The target was phospholipase A2 from Rhabditida.

Target sequence: MLLRIFLSFTLLATVSSRTPTKLRSLWNFERITECVLHHTALVYNNYGCWCGVGGSNEPVDGIDDCCMHHDKCYDRAVDSKICFDVPWEYVDNYNWKCMNSTAVCDNEQTGCAAALCACDTEVVRCWSKFPKPTTKPSCNRSRHNPRTKFFEPQ

Starting minibinder sequence: NKLKKMKLLAEIKAKILDEVKGAENLEDVKSDVDIAFGILFMDVLMEDDPEKALSKDRVYEVIEFLADVIKQNTGDDEKADKIEKELKEIFQ

Predicted structure:
């Protein structure tokens, strides 16, 4: 399953690996996270199995579970073709407002922008259930060989 | 002005990447540095739109995050503090 999806994205990866879309997505997270949680989103980068690096395995905790659902939210937008074949190449900045520490997507926007805004606001709301992390757990929770967890065997 | 800021940010990013190249978990450290600078670059691009630009407090949080990454991966607190000050001056 993931290998076939990976091979499809490898043909598009030369565009995706140079795309500002992931940086724009994390910049959107930064602004939404600061609206809702009042701290930088960078505390979640490289957190567990699902936050930052695309995932496998069981989430290590509730914060990582939020990230797993966020990754799957993006996958649904691509799989349903709401976001096109290069899902993160679409750099249209979605519209949202910070209202009383709540991120509210513009309800007039549609398509991929609406879908991505919904994904991003949901993960930040999910993170709000937990204290701000001060350390970042690794994905290797059972002390298995890390190479078997991150990628296909190297 | 934006071009000057972008050039200074790129130069400081390269310095930080060189300083942390011996880090134990280098790919994670590079990811943290790349994404933090991505946020700073985007803030410079948005600086003329006060509704989209980050506040100075949030920019300073990102800069302080970078200083902590340097401290944790080099143990050189003086160098981290110097780089932190350089970055904050760009966003004054």
């Amino acid at each position: 399953m993931l290998l076939r999806i990976f091979l499809s994205f490898t043909l598009l990866a030369t565009v995706s690996s140079r795309t500002p879309t992931k940086l724009r997505s994390l910049w959107n997270f930064e602004r939404i996270t600061e609206c809702v949680l009042h701290h930088t989103a960078l505390v979640y980068n490289n957190y567990g199995c699902w936050c930052g690096v695309g995932g496998s395995n069981e989430p290590v905790d509730g914060i990582d579970d939020c990230c797993m659902h966020h990754d799957k939210c993006y996958d649904r937008a691509v799989d349903s073709k709401i976001c096109f074949d290069v899902p993160w190449e679409y750099v249209d900045n979605y519209n949202w407002k910070c209202m009383n520490s709540t991120a509210v997507c513009d309800n007039e926007q549609t398509g991929c922008a609406a879908a991505l805004c919904a994904c991003d606001t949901e993960v930040v709301r999910c993170w709000s259930k937990f204290p701000k992390p001060t350390t970042k757990p690794s994905c290797n929770r059972s002390r298995h060989n890390p190479r078997t967890k991150f990628f296909e065997p190297q | 002005n934006k071009l000057k800021k972008m050039k200074l940010l790129a130069e400081i990013k390269a310095k930080i990447l060189d300083e942390v190249k011996g880090a134990e978990n280098l790919e994670d450290v590079k990811s943290d540095v790349d994404i933090a600078f991505g946020i700073l670059f985007m803030d410079v691009l948005m600086e003329d739109d006060p509704e989209k630009a980050l506040s100075k407090d949030r920019v300073y949080e990102v800069i302080e995050f970078l200083a902590d990454v340097i401290k944790q991966n080099t143990g050189d607190d003086e160098k981290a503090d110097k780089i932190e000050k350089e970055l904050k001056e760009i966003f004054q």

All structures and binding effects reported here were computed, and none was measured.

## Round 1: S31Q/M42V

The S31Q/M42V variant was predicted to bind far more loosely than the starting design. On binder helix 2, Ser31 had hydrogen-bonded to target Asn45, whereas Gln31 lay against target Val53. The shorter Val42 kept target Trp27 but exchanged Arg24 for Leu23. The binder shifted, and its loop lost backbone hydrogen bonds to target Arg31. Either swap could have been responsible, and the starting sequence remained the working design.

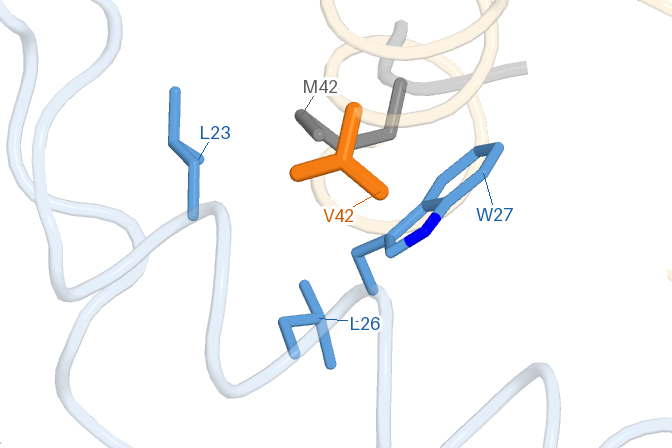
M42V near target Leu23, Leu26 and Trp27, with the old binder overlaid on the new pose (old side chain gray, new orange, target residues blue). In every panel, a dashed line is a polar contact in that particular model; the text goes by what most predictions agree on, which may be fewer bonds.

## Round 2: D28E/E51D

Making D28E/E51D lowered predicted binding. Binder Asp28, on helix 2, had rested against target Asn46 with a backbone hydrogen bond, and the backbone of binder loop residue Glu51 had bonded to target Arg31. In the altered pose, neither replacement held a stable contact. Both swaps preserved charge, which suggested that side-chain length or backbone preference mattered at one site or both. They were dropped.

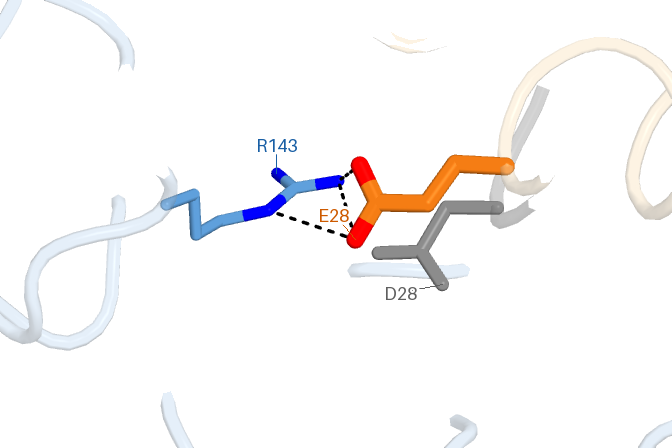
D28E with target Arg143, the old binder overlaid on the new pose.

## Round 3: S31A/V62R

With S31A/V62R, the binder was expected to bind worse. Ala31 lacked the hydroxyl for bonding to target Asn45. On helix 3, Arg62 kept valine's contact with target Leu42 and added a salt bridge to target Glu30, but the binder moved and its Ile39 left that leucine. The new charge pair apparently did not make up for the losses, and neither swap was kept.

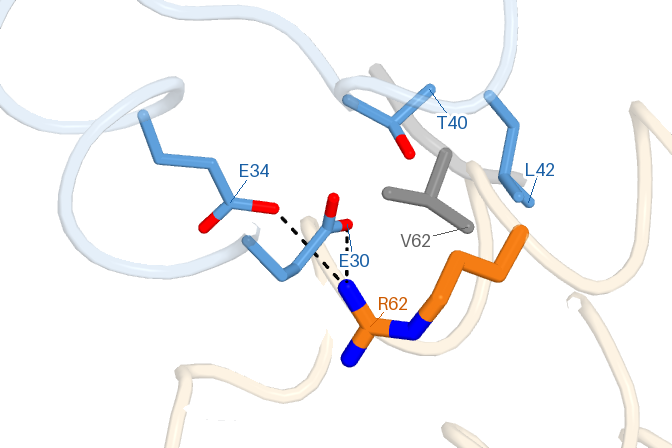
V62R among target Glu30, Glu34, Thr40 and Leu42.

## Round 4: K52E/F65Y

The K52E/F65Y variant was predicted to bind more tightly than the working design. In the binder loop, Glu52 retained the backbone hydrogen bond to target Arg31 and added a salt bridge, replacing a like charge with a complementary one. On helix 3, Tyr65 preserved the ring contact with target Leu42 and gained hydrogen bonds to that residue's backbone and to target Lys136. The pose also adjusted. Either swap could plausibly have helped, and both were carried forward.

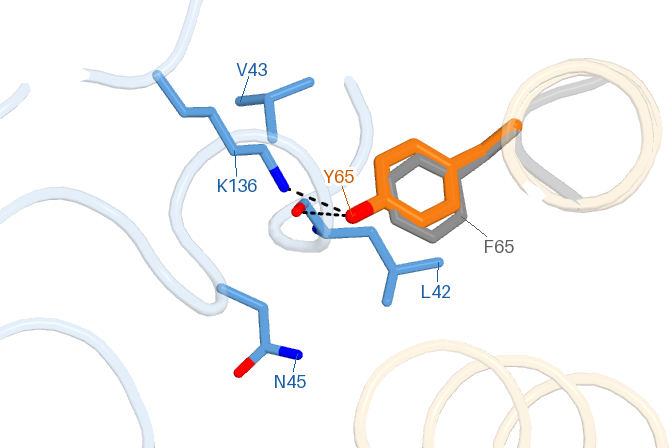
F65Y near target Leu42, Val43, Asn45 and Lys136, the old binder overlaid on the new pose.

## Round 5: E52W/Y65W

Introducing E52W/Y65W sharply reduced computed binding. Trp52 lay against target Trp27 and made backbone hydrogen bonds to it and to Arg31, but the salt bridge was gone. Trp65 still met target Leu42, without tyrosine's hydrogen bonds. The binder shifted, and its Ser55 lost bonds to target Glu34. The missing charge or the bulk of the indole rings may have been the cause, and both swaps were discarded.

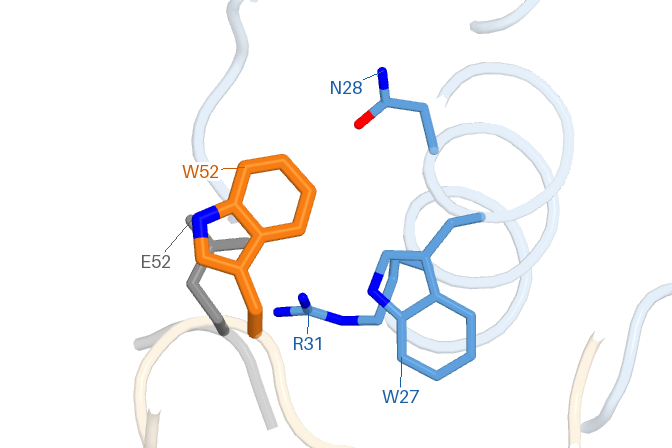
E52W beside target Trp27, Asn28 and Arg31.

## Round 6: D43F/L45I

With D43F/L45I, both on helix 2, the binder was expected to bind better. Asp43 had only grazed target Trp27, whereas Phe43 packed against it. Ile45 brushed target Thr19, where leucine had made no lasting contact. As the pose changed, binder Ile39 reached target Leu26, binder Glu52 hydrogen-bonded to target Trp27, and binder Arg58 formed a salt bridge with target Glu34. An aromatic ring probably suited the tryptophan better than a carboxylate had, although the swaps were not tested separately. Both joined the working design.

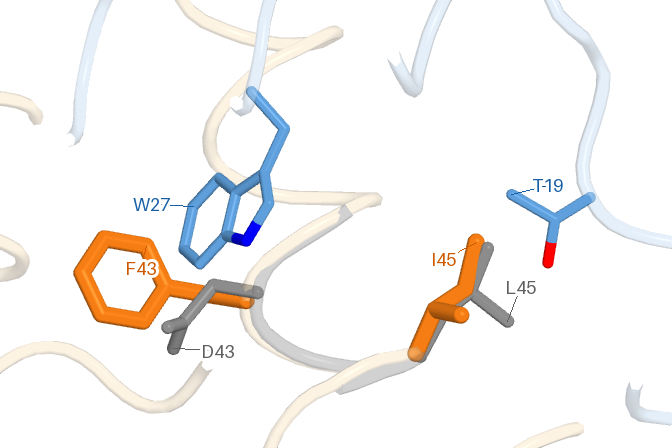
D43F/L45I with target Thr19 and Trp27, the old binder overlaid on the new pose.

## Round 7: I35V/I39H

The I35V/I39H variant was modelled as a looser binder than the working design. On helix 2, Ile35 had spanned target Leu26, Leu42 and Trp88, but valine reached only Leu42. His39 kept isoleucine's partners and added a hydrogen bond to target Glu30, while binder Ala36 lost target Leu42. Poorer coverage of this hydrophobic patch likely outweighed the new bond, and the pair was set aside.

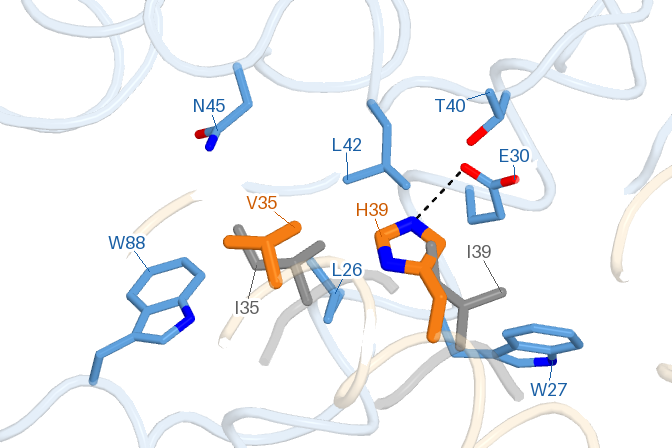
I35V/I39H among target residues including Leu26, Glu30, Leu42 and Trp88.

## Round 8: G38A/M46E

Making G38A/M46E on helix 2 left predicted binding about the same. Ala38, like glycine, only skimmed target Leu23 and Leu26. Glu46 kept methionine's contact with target Trp27 and added a salt bridge to target Arg24, whose benefit may have been offset by the cost of drawing charges out of water. The working design was unchanged.

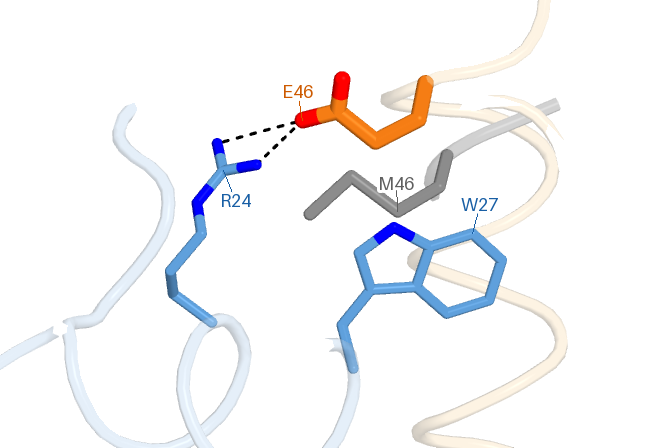
M46E beside target Arg24 and Trp27.

## Round 9: D32N/E61D

With D32N/E61D, the binder was expected to bind far worse. On helix 2, Asn32 still hydrogen-bonded to target Asn45 and Asn46, though without a charge. On helix 3, Glu61 had contacted target His39 and Thr40, bonded to the latter's backbone and formed a salt bridge with target Lys132. Asp61 kept only the packing against Thr40. The binder also moved, separating its Asp28 and Ser31 from the target asparagines. Both shorter reach and lost charge may have contributed, and neither swap was retained.

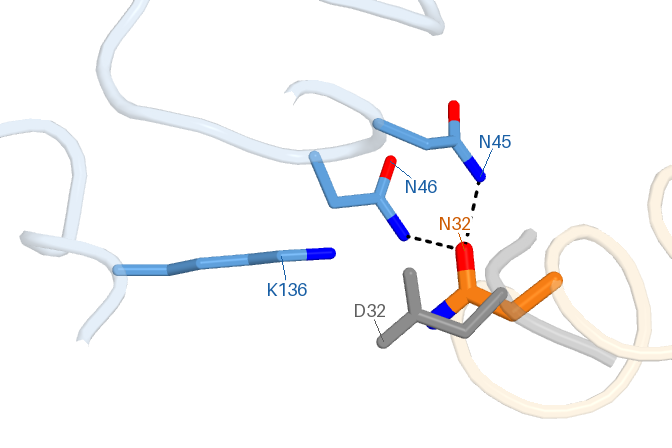
D32N near target Asn45, Asn46 and Lys136.

## Round 10: L26Q/Y65K

The L26Q/Y65K variant was roughly on par with the working design in predicted binding. Binder position 26, on helix 2, made no stable target contact with either side chain. Lys65 gave up tyrosine's interactions and lay against target Val43, near the like charge of target Lys132. Binder Asp32, however, gained a salt bridge to target Lys136, which may have compensated. Tyrosine thus appeared replaceable, but the swaps were not adopted.

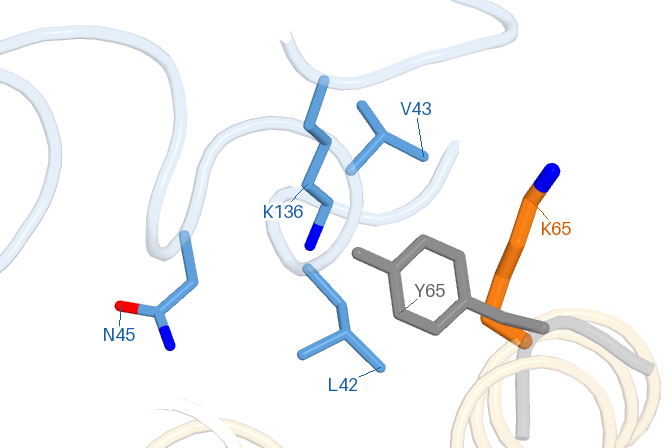
Y65K near target Leu42, Val43, Asn45 and Lys136.

## Round 11: M42L/E51Q

Introducing M42L/E51Q reduced computed binding. Binder Leu42 kept methionine's contacts with target Leu23 and Trp27 but exchanged Thr19 for Leu26, which binder Ile35 no longer reached. Gln51 preserved the backbone bond to target Arg31 while removing a negative charge from the loop. Rearranged packing or weaker attraction to the arginine could have explained the decline, and both swaps were dropped.

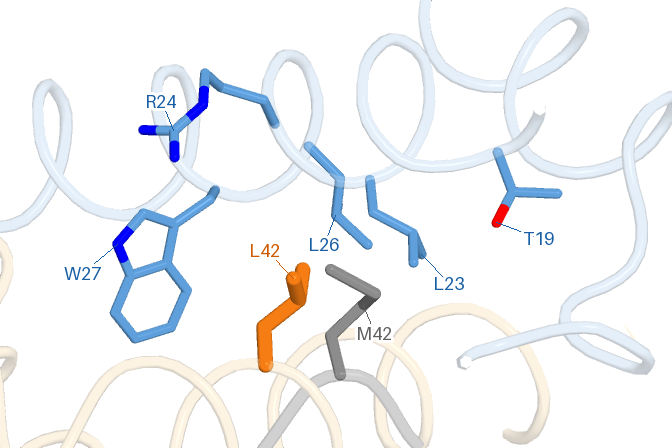
M42L among target Thr19, Leu23, Arg24, Leu26 and Trp27.

## Round 12: I39V/E61D

With I39V/E61D, the binder was expected to bind worse. Val39 held target Leu26 and Glu30 but lost Leu42. Asp61 only brushed target His38, His39 and Thr40, forfeiting glutamate's hydrogen bond and salt bridge. Each swap removed a single carbon, suggesting that full reach mattered in at least one position. Neither was kept.

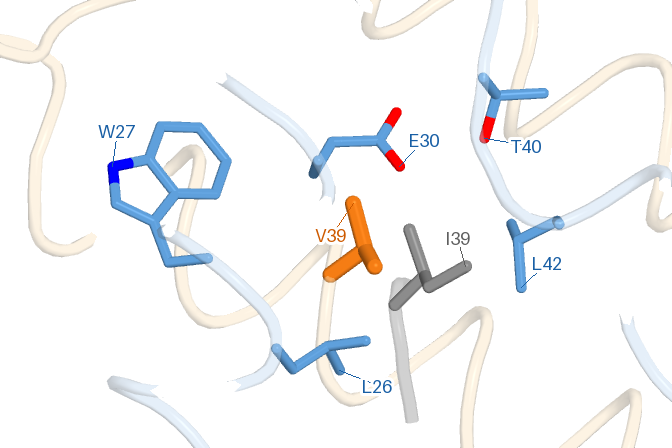
I39V among target Leu26, Trp27, Glu30, Thr40 and Leu42.

## Round 13: D32P/F43Y

The D32P/F43Y variant was predicted to bind far more loosely than the working design. Binder Asp32 had bonded to target Asn45 and Asn46, and binder Phe43 had rested on target Trp27, but the variant could not be placed reliably enough to compare contacts. Proline lacks both a polar side chain and a backbone amide hydrogen, so it may have removed those bonds and distorted helix 2. An effect of Tyr43 could not be excluded, and both swaps were discarded.

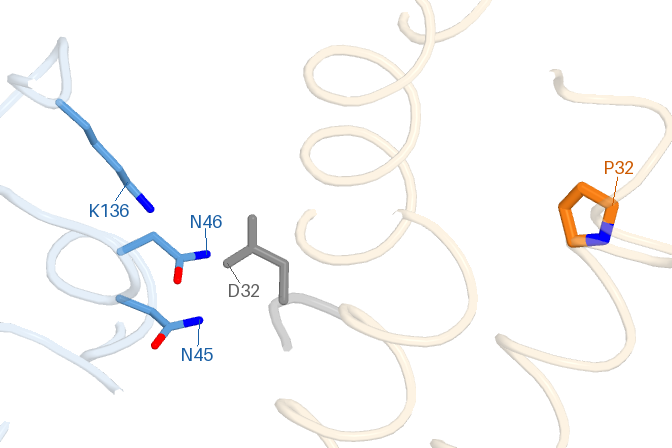
D32P near target Asn45, Asn46 and Lys136, the variant overlaid on the earlier design's pose.

## Round 14: D28K/R58A

Making D28K/R58A left predicted binding roughly level. Despite its reversed charge, Lys28 retained the packing and backbone bond with target Asn46. On helix 3, Ala58 still touched target Glu34 but lost arginine's salt bridge to it, along with contacts to target His38 and His39. The contacts did not explain why these losses were tolerated. The working design stayed as it was.

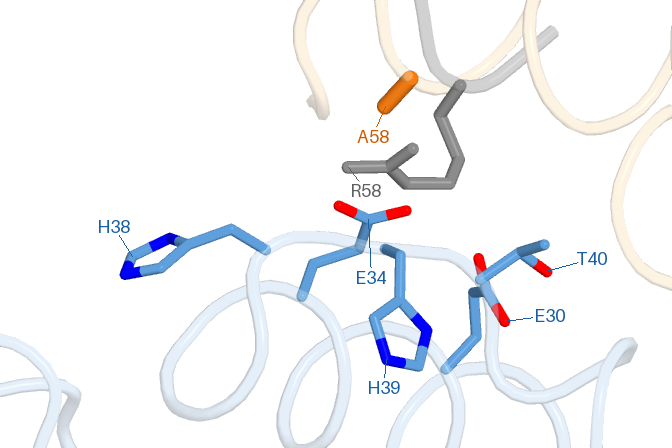
R58A near target Glu30, Glu34, His38, His39 and Thr40.

## Round 15: S31Y/M42L

With S31Y/M42L, the binder was expected to bind far worse. Tyr31 lay against target Asn45, Gly52 and Val53 but lost serine's hydrogen bond. Binder Leu42 again traded target Thr19 for Leu26, which binder Ile35 lost, and binder Glu52 lost its backbone bond to target Arg31. The steeper fall than in round 11 hinted that position 31 tolerated bulk poorly. Neither swap was retained.

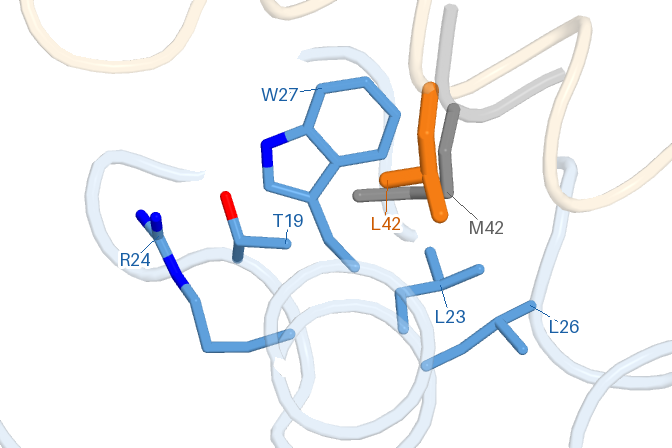
M42L with target Thr19, Leu23, Arg24, Leu26 and Trp27.

## Round 16: M42W/I45Y

The M42W/I45Y variant was modelled as a looser binder than the working design. Trp42 met target Arg24 and Trp27 but gave up Thr19 and Leu23, and Tyr45 lost isoleucine's faint contact with target Thr19. Flexible methionine may have followed this surface better than a rigid ring, although its effect was not isolated. The pair was dropped.

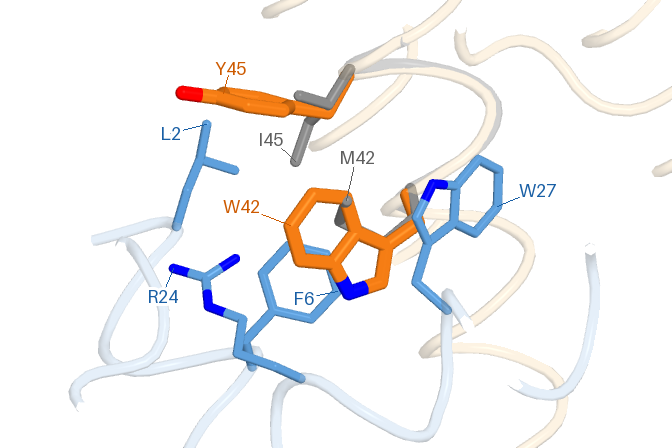
M42W/I45Y with target Leu2, Phe6, Arg24 and Trp27, the old binder overlaid on the new pose.

## Final design

The best design carried D43F/L45I/K52E/F65Y, from rounds 4 and 6. It was predicted to bind far better than the starting design, and its interface was modelled with confidence.

Final sequence: NKLKKMKLLAEIKAKILDEVKGAENLEDVKSDVDIAFGILFMFVIMEDDPEEALSKDRVYEVIEYLADVIKQNTGDDEKADKIEKELKEIFQ

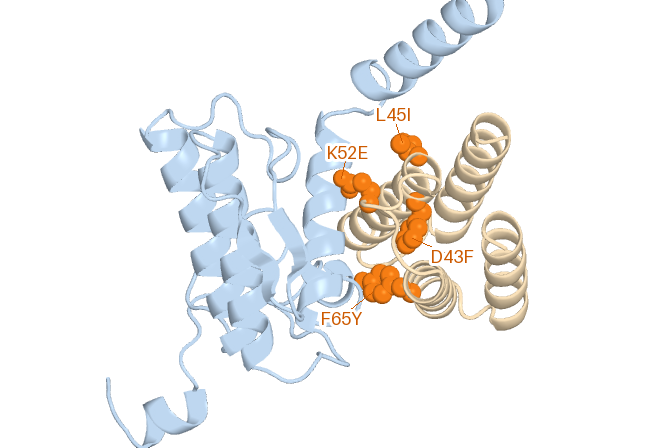
The final complex, with the target pale blue, the binder pale orange and the side chains changed from the start as orange spheres.

## What the predictions favored

The predictions favored a hydrophobic face on binder helix 2: isoleucines at 35 and 39 over target Leu26 and Leu42, with flexible Met42 and aromatic Phe43 against target Trp27. Binder Val62 and Tyr65 also covered target Leu42.

Polar contacts flanked this face. The binder's small Ser31 and acidic Asp32 engaged the target's Asn45–Asn46 loop, while binder glutamates at 52 and 61 paired with target Arg31 and Lys132, respectively. Binder positions 28, 46, 58 and 65 each tolerated a quite different side chain, though not every variant at 28 or 65 fared as well.

Because swaps came in pairs, preferences at single positions remained inferences. On that basis, the predictions argued against shortening binder residues 35, 39 or 61, replacing Ser31, Met42 or Glu51, placing proline within helix 2, or putting tryptophans at 52 and 65. They also disfavored adding a polar bond at the expense of packing around target Leu42.